Editing a nanobody against an Actinomycetes DNA-binding protein

The target is a DNA-binding protein from Actinomycetes, possibly a single domain of it: MTTTVIARKWHTTAEVAQMLGYGLSKTKMLVLTGEIRSIKDGRNRRILPRWVDEYVERLAREAEEQWSA

The starting nanobody, numbered sequentially rather than by an antibody scheme: DVQLVESGGGLVQAGGSLRLSCAASGFTFSNYNMYWGRQAPGKGREWVSGVSDDSDMTAYASSVKGRFTISRDNAKNTLYLQMNNLKPEDTALYYCAKILRSPTDQYLGRGGFYWGQGTQVTVSS

The predicted pose of the binder on its target:
Amino acid sequence: MTTTVIARKWHTTAEVAQMLGYGLSKTKMLVLTGEIRSIKDGRNRRILPRWVDEYVERLAREAEEQWSA
Amino acid sequence: DVQLVESGGGLVQAGGSLRLSCAASGFTFSNYNMYWGRQAPGKGREWVSGVSDDSDMTAYASSVKGRFTISRDNAKNTLYLQMNNLKPEDTALYYCAKILRSPTDQYLGRGGFYWGQGTQVTVSS
């Protein structure tokens, strides 16, 4: 039996905090400063999963550059 | 020309309160997220708090949450920081900051900031 899973296209700021293991306040600051990309749809902020991945990959790349220095 | 002018700093005893103001001009204040940052002597600049353009989101550094409150008055083009229960480690030059791009811009990545000149807060024990 095959089950089709429909992945969410957008995350909330609270969901992103859970995904990253961060507090909500830290995640809100990252969103407000643009470190994590978002769009505002009315009163809702929406974050694509790939924008969270971009943030994580940037942190990892910066760490790897530090090792190579 | 964009101008951010901070005021309200001073010398205060530990446990005391101060209210900082940041008067903004030269841009449509209500279109921009606004921020407070601070820099203690010999340390790098750190974010303290941020507020969205319509105040639907606020954020605080963990070191100040519960003690500091950011607010804005878009009719007066003014950003505020209410600081309660001040501690010696809050001693710093406090800066108002504006993100360079509007929340309505389609540019959603890292952006630069315009910083004010700062107002000194000194908390004695």
């Amino acid at each position: 039996m095959t089950t089709t899973v429909i992945a969410r296209k957008w995350h909330t700021t609270a969901e992103v905090a859970q995904m990253l293991g961060y507090g909500l306040s830290k995640t809100k600051m990252l969103v407000l400063t643009g470190e994590i990309r978002s769009i505002k749809d009315g009163r809702n902020r929406r974050i694509l999963p790939r924008w969270v991945d971009e943030y994580v990959e940037r942190l990892a790349r910066e760490a790897e550059e530090q090792w190579s220095a | 020309d964009v101008q951010l002018v901070e005021s309200g700093g001073g010398l205060v005893q530990a446990g005391g309160s101060l209210r900082l103001s940041c008067a903004a001009s030269g841009f449509t204040f209500s279109n921009y997220n606004m921020y407070w940052g601070r820099q203690a002597p010999g340390k790098g600049r750190e974010w303290v708090s941020g507020v969205s353009d319509d105040s639907d989101m606020t954020a605080y550094a963990s070191s100040v949450k519960g003690r500091f409150t950011i607010s804005r008055d878009n009719a007066k083009n003014t950003l505020y920081l209410q600081m309660n229960n001040l501690k010696p480690e809050d001693t710093a030059l406090y800066y108002c900051a504006k993100i360079l791009r509007s929340p309505t811009d389609q540019y959603l990545g890292r952006g630069g900031f315009y910083w004010g000149q700062g107002t000194q807060v000194t908390v004695s024990s």

All structures and effects described here are computed predictions, untested by experiment.

What does G50F+V51M do in the binder's CDR2 loop? It is predicted to destabilize the complex relative to the start, our first baseline. Both original residues graze target Leu32, and Gly50 also brushes target Met29. The variant cannot be placed reliably, perhaps because there is little room for larger side chains.

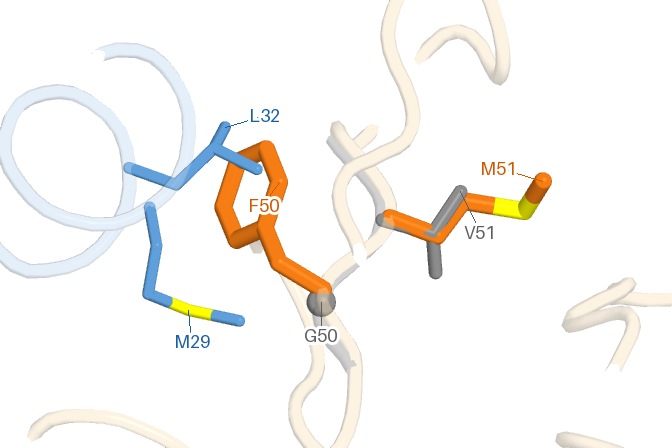
G50F+V51M on the baseline pose, with old side chains gray, new ones orange, and target Met29 and Leu32 blue. Only one of the repeated predictions is pictured each time, with dashes for its possible hydrogen bonds; some don't hold up in repeat predictions, and the text doesn't count them.

How does L108D+R110Q fare in CDR3? Predicted binding is about the same, so the baseline stays. Arg110's salt bridges to target Glu35 and Glu62 disappear, but the pose shifts: binder Asp56 pairs with target Arg45 and binder Tyr107 rests against target Glu35, possibly compensating.

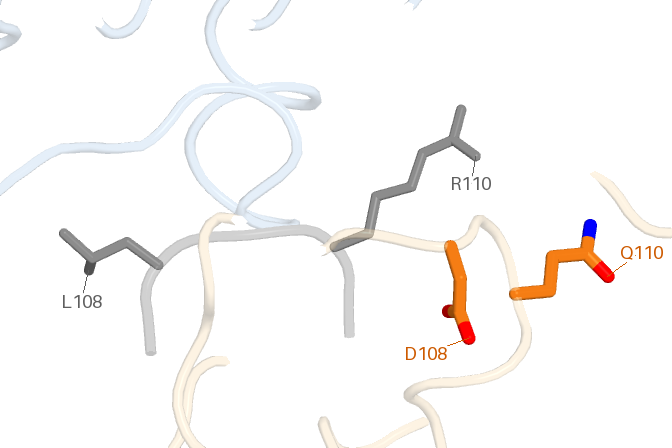
L108D+R110Q, with the old binder overlaid on the new pose.

What about G50R+F113I? This variant is expected to be a weaker binder. It puts a long, charged side chain near target Met29 and Leu32 and removes the ring lying against target Thr33. With no dependable pose, either edit could be responsible.

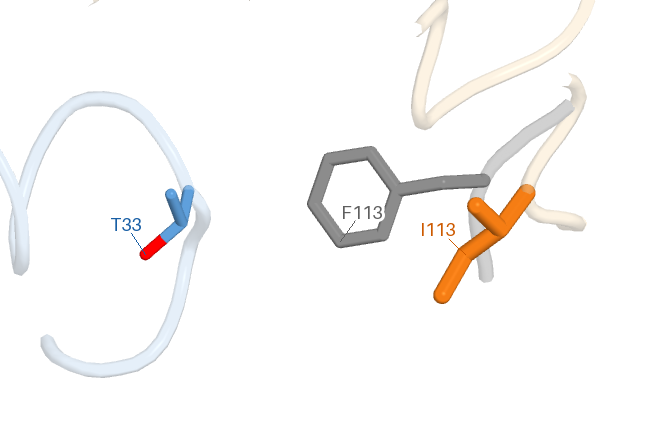
F113I on the baseline pose, beside target Thr33.

What follows from N33W+L108N? The pair is predicted to destabilize the complex, leaving its geometry uncertain. Binder Asn33, in CDR1, hydrogen-bonds to the backbone of target Leu32, an arrangement a bulky tryptophan may not reproduce. Leu108 only skims the target.

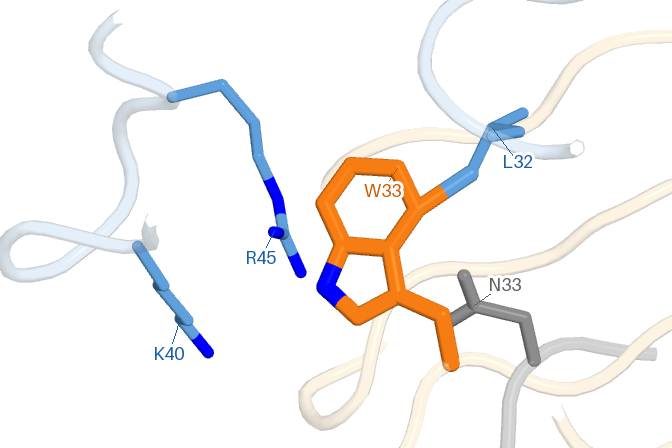
N33W near target Leu32, Lys40 and Arg45.

Does L108E+R110Y change anything? Predicted stability hardly moves, and the edits are dropped. Both new side chains merely brush target Gly34. Arg110's salt bridges are gone, but so is its positive charge beside target Arg58, which may offset the loss.

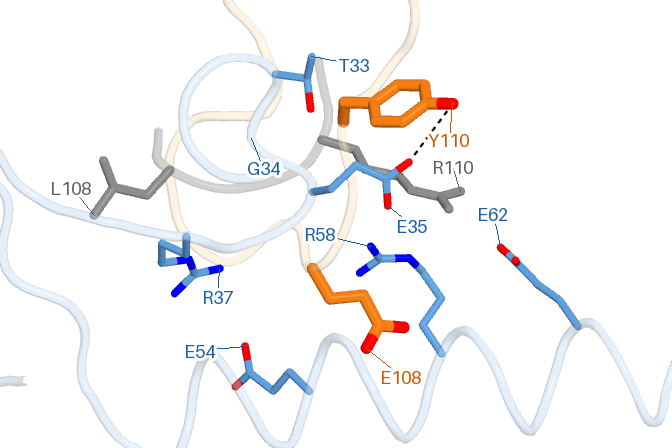
L108E+R110Y with target Gly34, Glu35, Arg58 and Glu62.

Where does N33K+S52W lead? A weaker binder is expected, and no trustworthy pose emerges. Asn33 bonds to the backbone of target Leu32, while little Ser52 sits lightly against target Leu32 and Arg45. Lysine may be repelled by nearby target Lys40 and Arg45, and tryptophan may not fit.

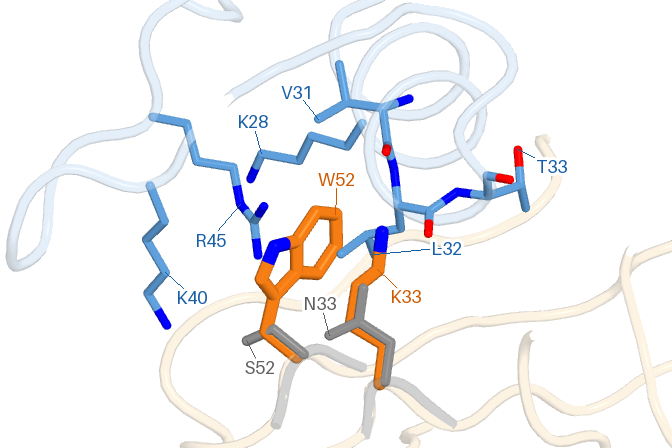
N33K+S52W on the baseline pose, near target Leu32, Lys40 and Arg45.

What is the effect of M57L+L108N? It is predicted to be roughly neutral and is not kept. Leucine preserves methionine's packing against target Lys28, Leu32 and Arg45 and adds Val31, suggesting that either hydrophobic side chain serves. Asn108 stays peripheral. Binder Asp56 gains a salt bridge while binder Asp53 loses one.

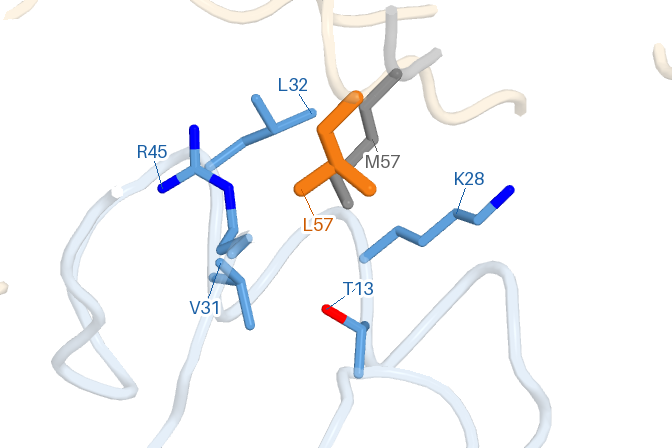
M57L among target Lys28, Val31, Leu32 and Arg45.

How does the complex respond to S52Y+A59R? The step is predicted to destabilize it. Binder Ala59 nestles against target Lys28 and Met29, where arginine would add bulk and a like charge, and tyrosine could crowd target Leu32. The variant's placement is too uncertain to confirm either idea.

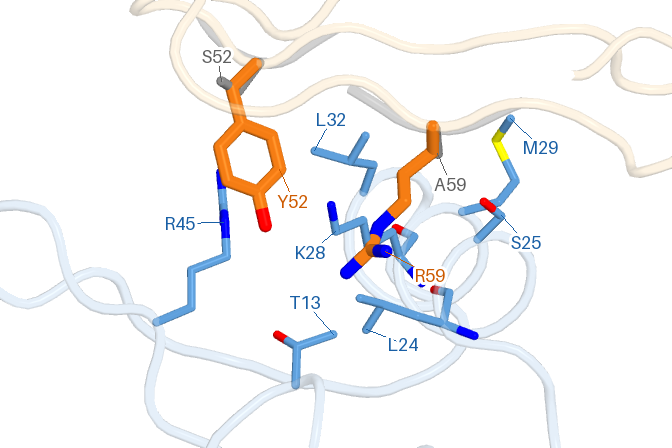
S52Y+A59R on the baseline pose, with target Lys28, Met29 and Leu32.

What happens with Y35E+M57Q? The result is expected to be a weaker binder, with no settled pose. Tyr35 hydrogen-bonds to the backbone of target Leu32 and covers target Leu32 and Thr33, while Met57 meets that same leucine. Polar replacements probably suit this largely nonpolar patch poorly.

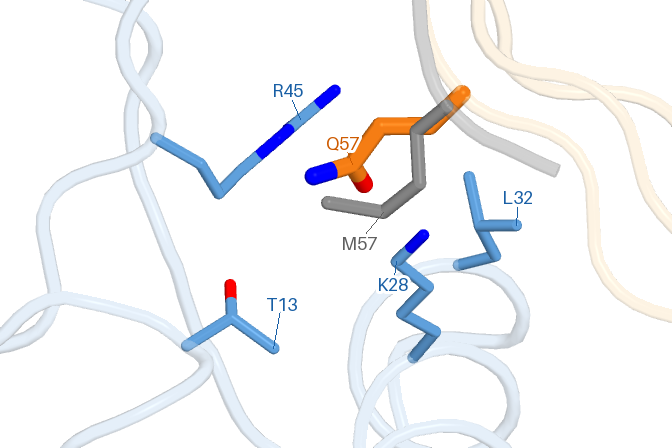
M57Q beside target Lys28, Leu32 and Arg45.

Would R110F+G112L make a difference? Little change in binding is predicted, and the baseline stands. Phe110 gives up arginine's salt bridges and only grazes target Gly34. Leu112, like the glycine it replaces, finds no lasting partner.

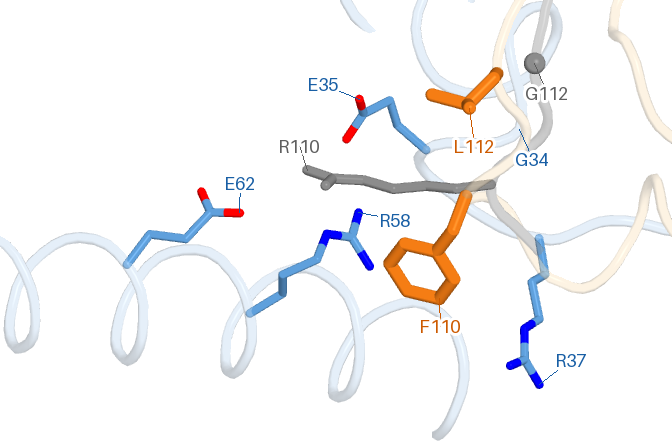
R110F+G112L with target Gly34, Glu35, Arg58 and Glu62.

And G50Y+R101T? These edits are predicted to destabilize the complex, and the variant has no reliable placement. Arg101 has no consistent target contact, so suspicion falls on tyrosine crowding target Met29 and Leu32. Phenylalanine and arginine at binder position 50 fit that pattern, though each comes with another edit.

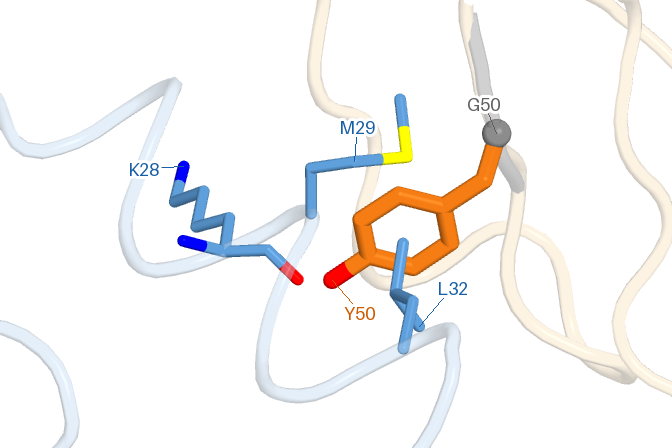
G50Y on the baseline pose, facing target Lys28, Met29 and Leu32.

What comes of R101T+F113Q? Expected binding stays level, so the baseline remains. Binder positions 113 and 35 lose their packing against target Thr33, and Tyr35 also lets go of target Leu32. A new hydrogen bond from binder Gln106 to the backbone of target Ser38 may partly compensate.

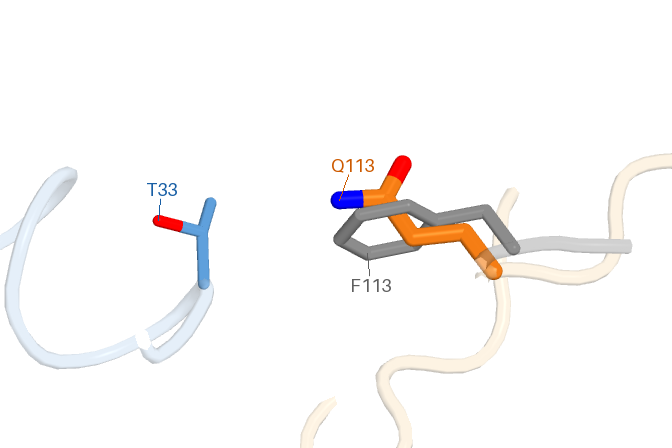
F113Q next to target Thr33.

How does L108Q+G109K compare? It is expected to be a far stronger binder and becomes the baseline. Where leucine only skims the surface, Gln108 hydrogen-bonds through its backbone to target Arg37 and through its side chain to the backbone of target Ser38. Position 109 still just brushes target Gly34, so the contacts point to glutamine without isolating it. Elsewhere, binder Tyr107 settles against target Val31 and Leu32, and the backbone of binder Tyr60 replaces binder Lys65 in bonding to target Ser25.

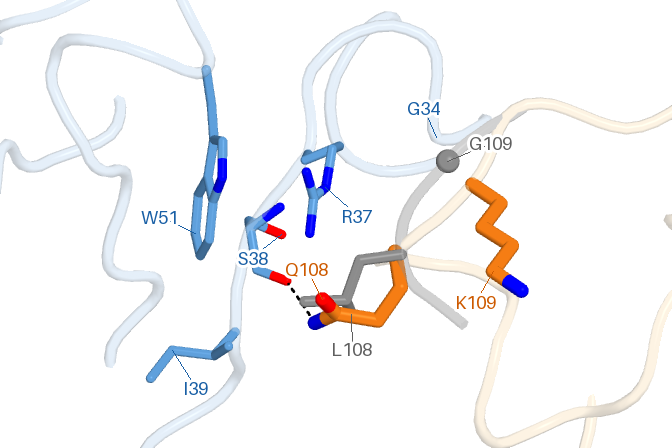
L108Q+G109K with target Gly34, Arg37 and Ser38.

What does Q108Y+R110M do from here? It is predicted to destabilize the complex. The pose shifts, and Tyr108 engages target Arg58 instead of Arg37 and Ser38. Met110 keeps none of arginine's contacts, and binder Tyr107 loses its hold on target Val31, Leu32 and Ser38.

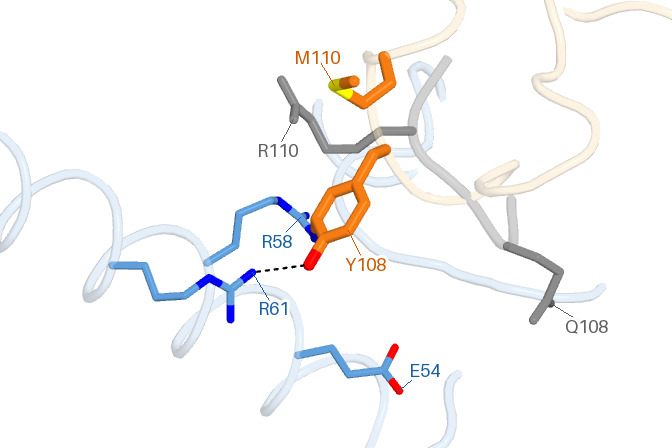
Q108Y+R110M near target Glu54, Arg58 and Arg61, with the old binder overlaid on the new pose.

What about P103G+K109G? This step is predicted to stabilize the complex and is carried forward. The restored Gly109 and neighboring Arg110 both gain backbone-to-backbone hydrogen bonds with target Gly34. Position 103 has no stable contact before or after; the glycines may let CDR3 bend more comfortably against the target.

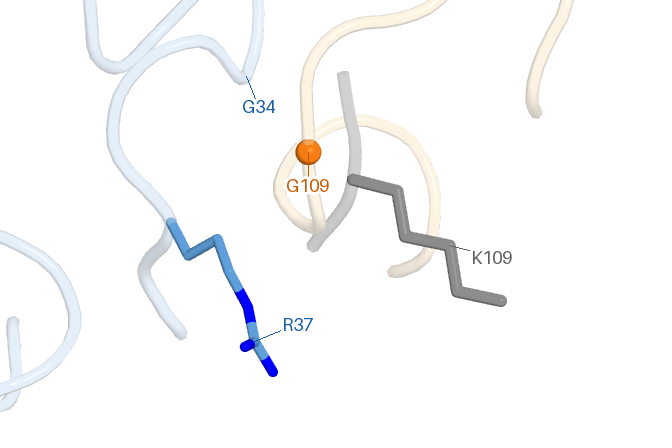
K109G beside target Gly34 and Arg37.

Where does D53Y+Q106R take the design? It is expected to be a stronger binder and is the new baseline. Asp53 has no steady partner by now, whereas Tyr53 lies against target Lys40. Position 106 goes from glancing contacts to a backbone-to-backbone bond with that lysine. Together these apparently outweigh losing binder Asn33's hydrogen bond and binder Tyr107's packing against target Val31 and Leu32.

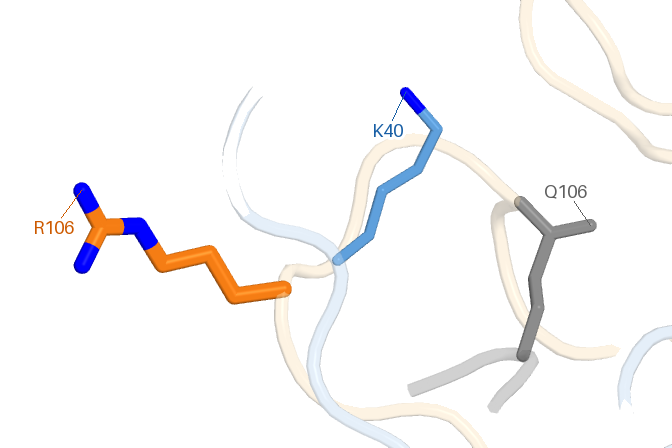
Q106R beside target Lys40, with the old binder overlaid on the new pose.

Does D56E+G109S matter? Yes, a weaker binder is expected. Asp56 forms salt bridges with target Lys40 and Arg45, while the longer glutamate only grazes target Arg43, suggesting that reach matters as well as charge. Binder Tyr53 also leaves target Lys40, and binder Met57 leaves target Arg45. Position 109 touches lightly in both models.

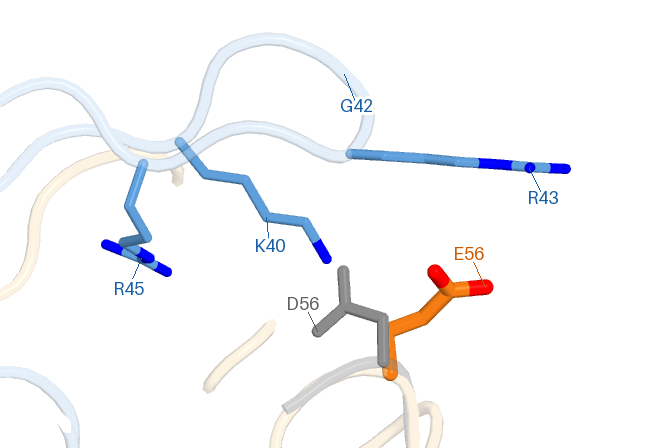
D56E among target Lys40, Gly42, Arg43 and Arg45.

What results from V51I+R110F? The pair is predicted to destabilize the complex. Position 51 still grazes target Leu32. Phe110 retains the backbone bond to target Gly34 but loses the salt bridge to target Glu35 and packing against Glu35 and Arg58. Since R110F is tolerated in an earlier step, either arginine matters more in this baseline or isoleucine carries a cost.

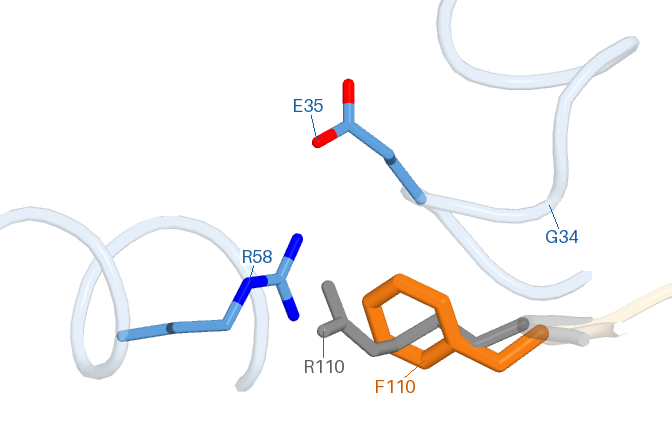
R110F with target Gly34, Glu35 and Arg58.

The best design overall carries D53Y+P103G+Q106R+L108Q and is expected to be a far stronger binder than the start, with moderate confidence in its modelled interface: DVQLVESGGGLVQAGGSLRLSCAASGFTFSNYNMYWGRQAPGKGREWVSGVSYDSDMTAYASSVKGRFTISRDNAKNTLYLQMNNLKPEDTALYYCAKILRSGTDRYQGRGGFYWGQGTQVTVSS

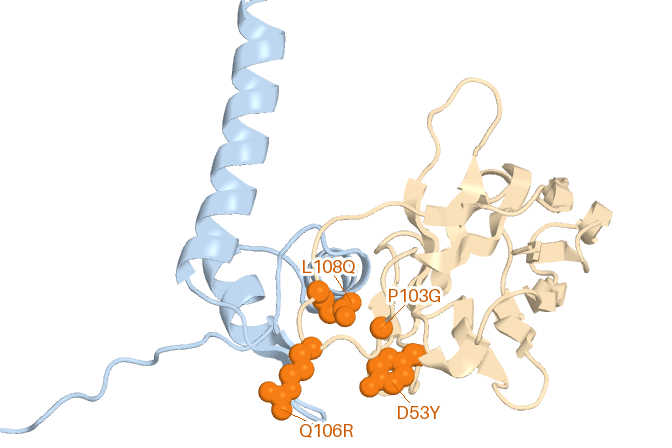
The final complex, with the target pale blue, the binder pale orange, and side chains that differ from the start as orange spheres.

The predictions favor a binder that covers target Met29, Leu32 and Thr33 with aromatic and hydrophobic side chains: Tyr35, Trp47, Phe113, and methionine or leucine at 57. Beside them, binder Gly50, Ser52 and Ala59 seem best left small, and Asn33 modest in size. Target Lys40 and Arg45 suit the binder's short, acidic Asp54 and Asp56, with Tyr53 lying against the lysine.

In CDR3, the models favor backbone hydrogen bonds from binder Arg106, Gln108 and Arg110 to target Lys40, Ser38 and Gly34, respectively, along with glycines at 103 and 109. Binder Tyr107 meets target Arg37, and Arg110 pairs with target Glu35. Because the edits come in pairs, individual preferences remain inferences, but the predictions argue against bulk near target Leu32, making binder positions 35 and 57 both polar, lengthening Asp56, or replacing Arg110 once CDR3 makes these bonds.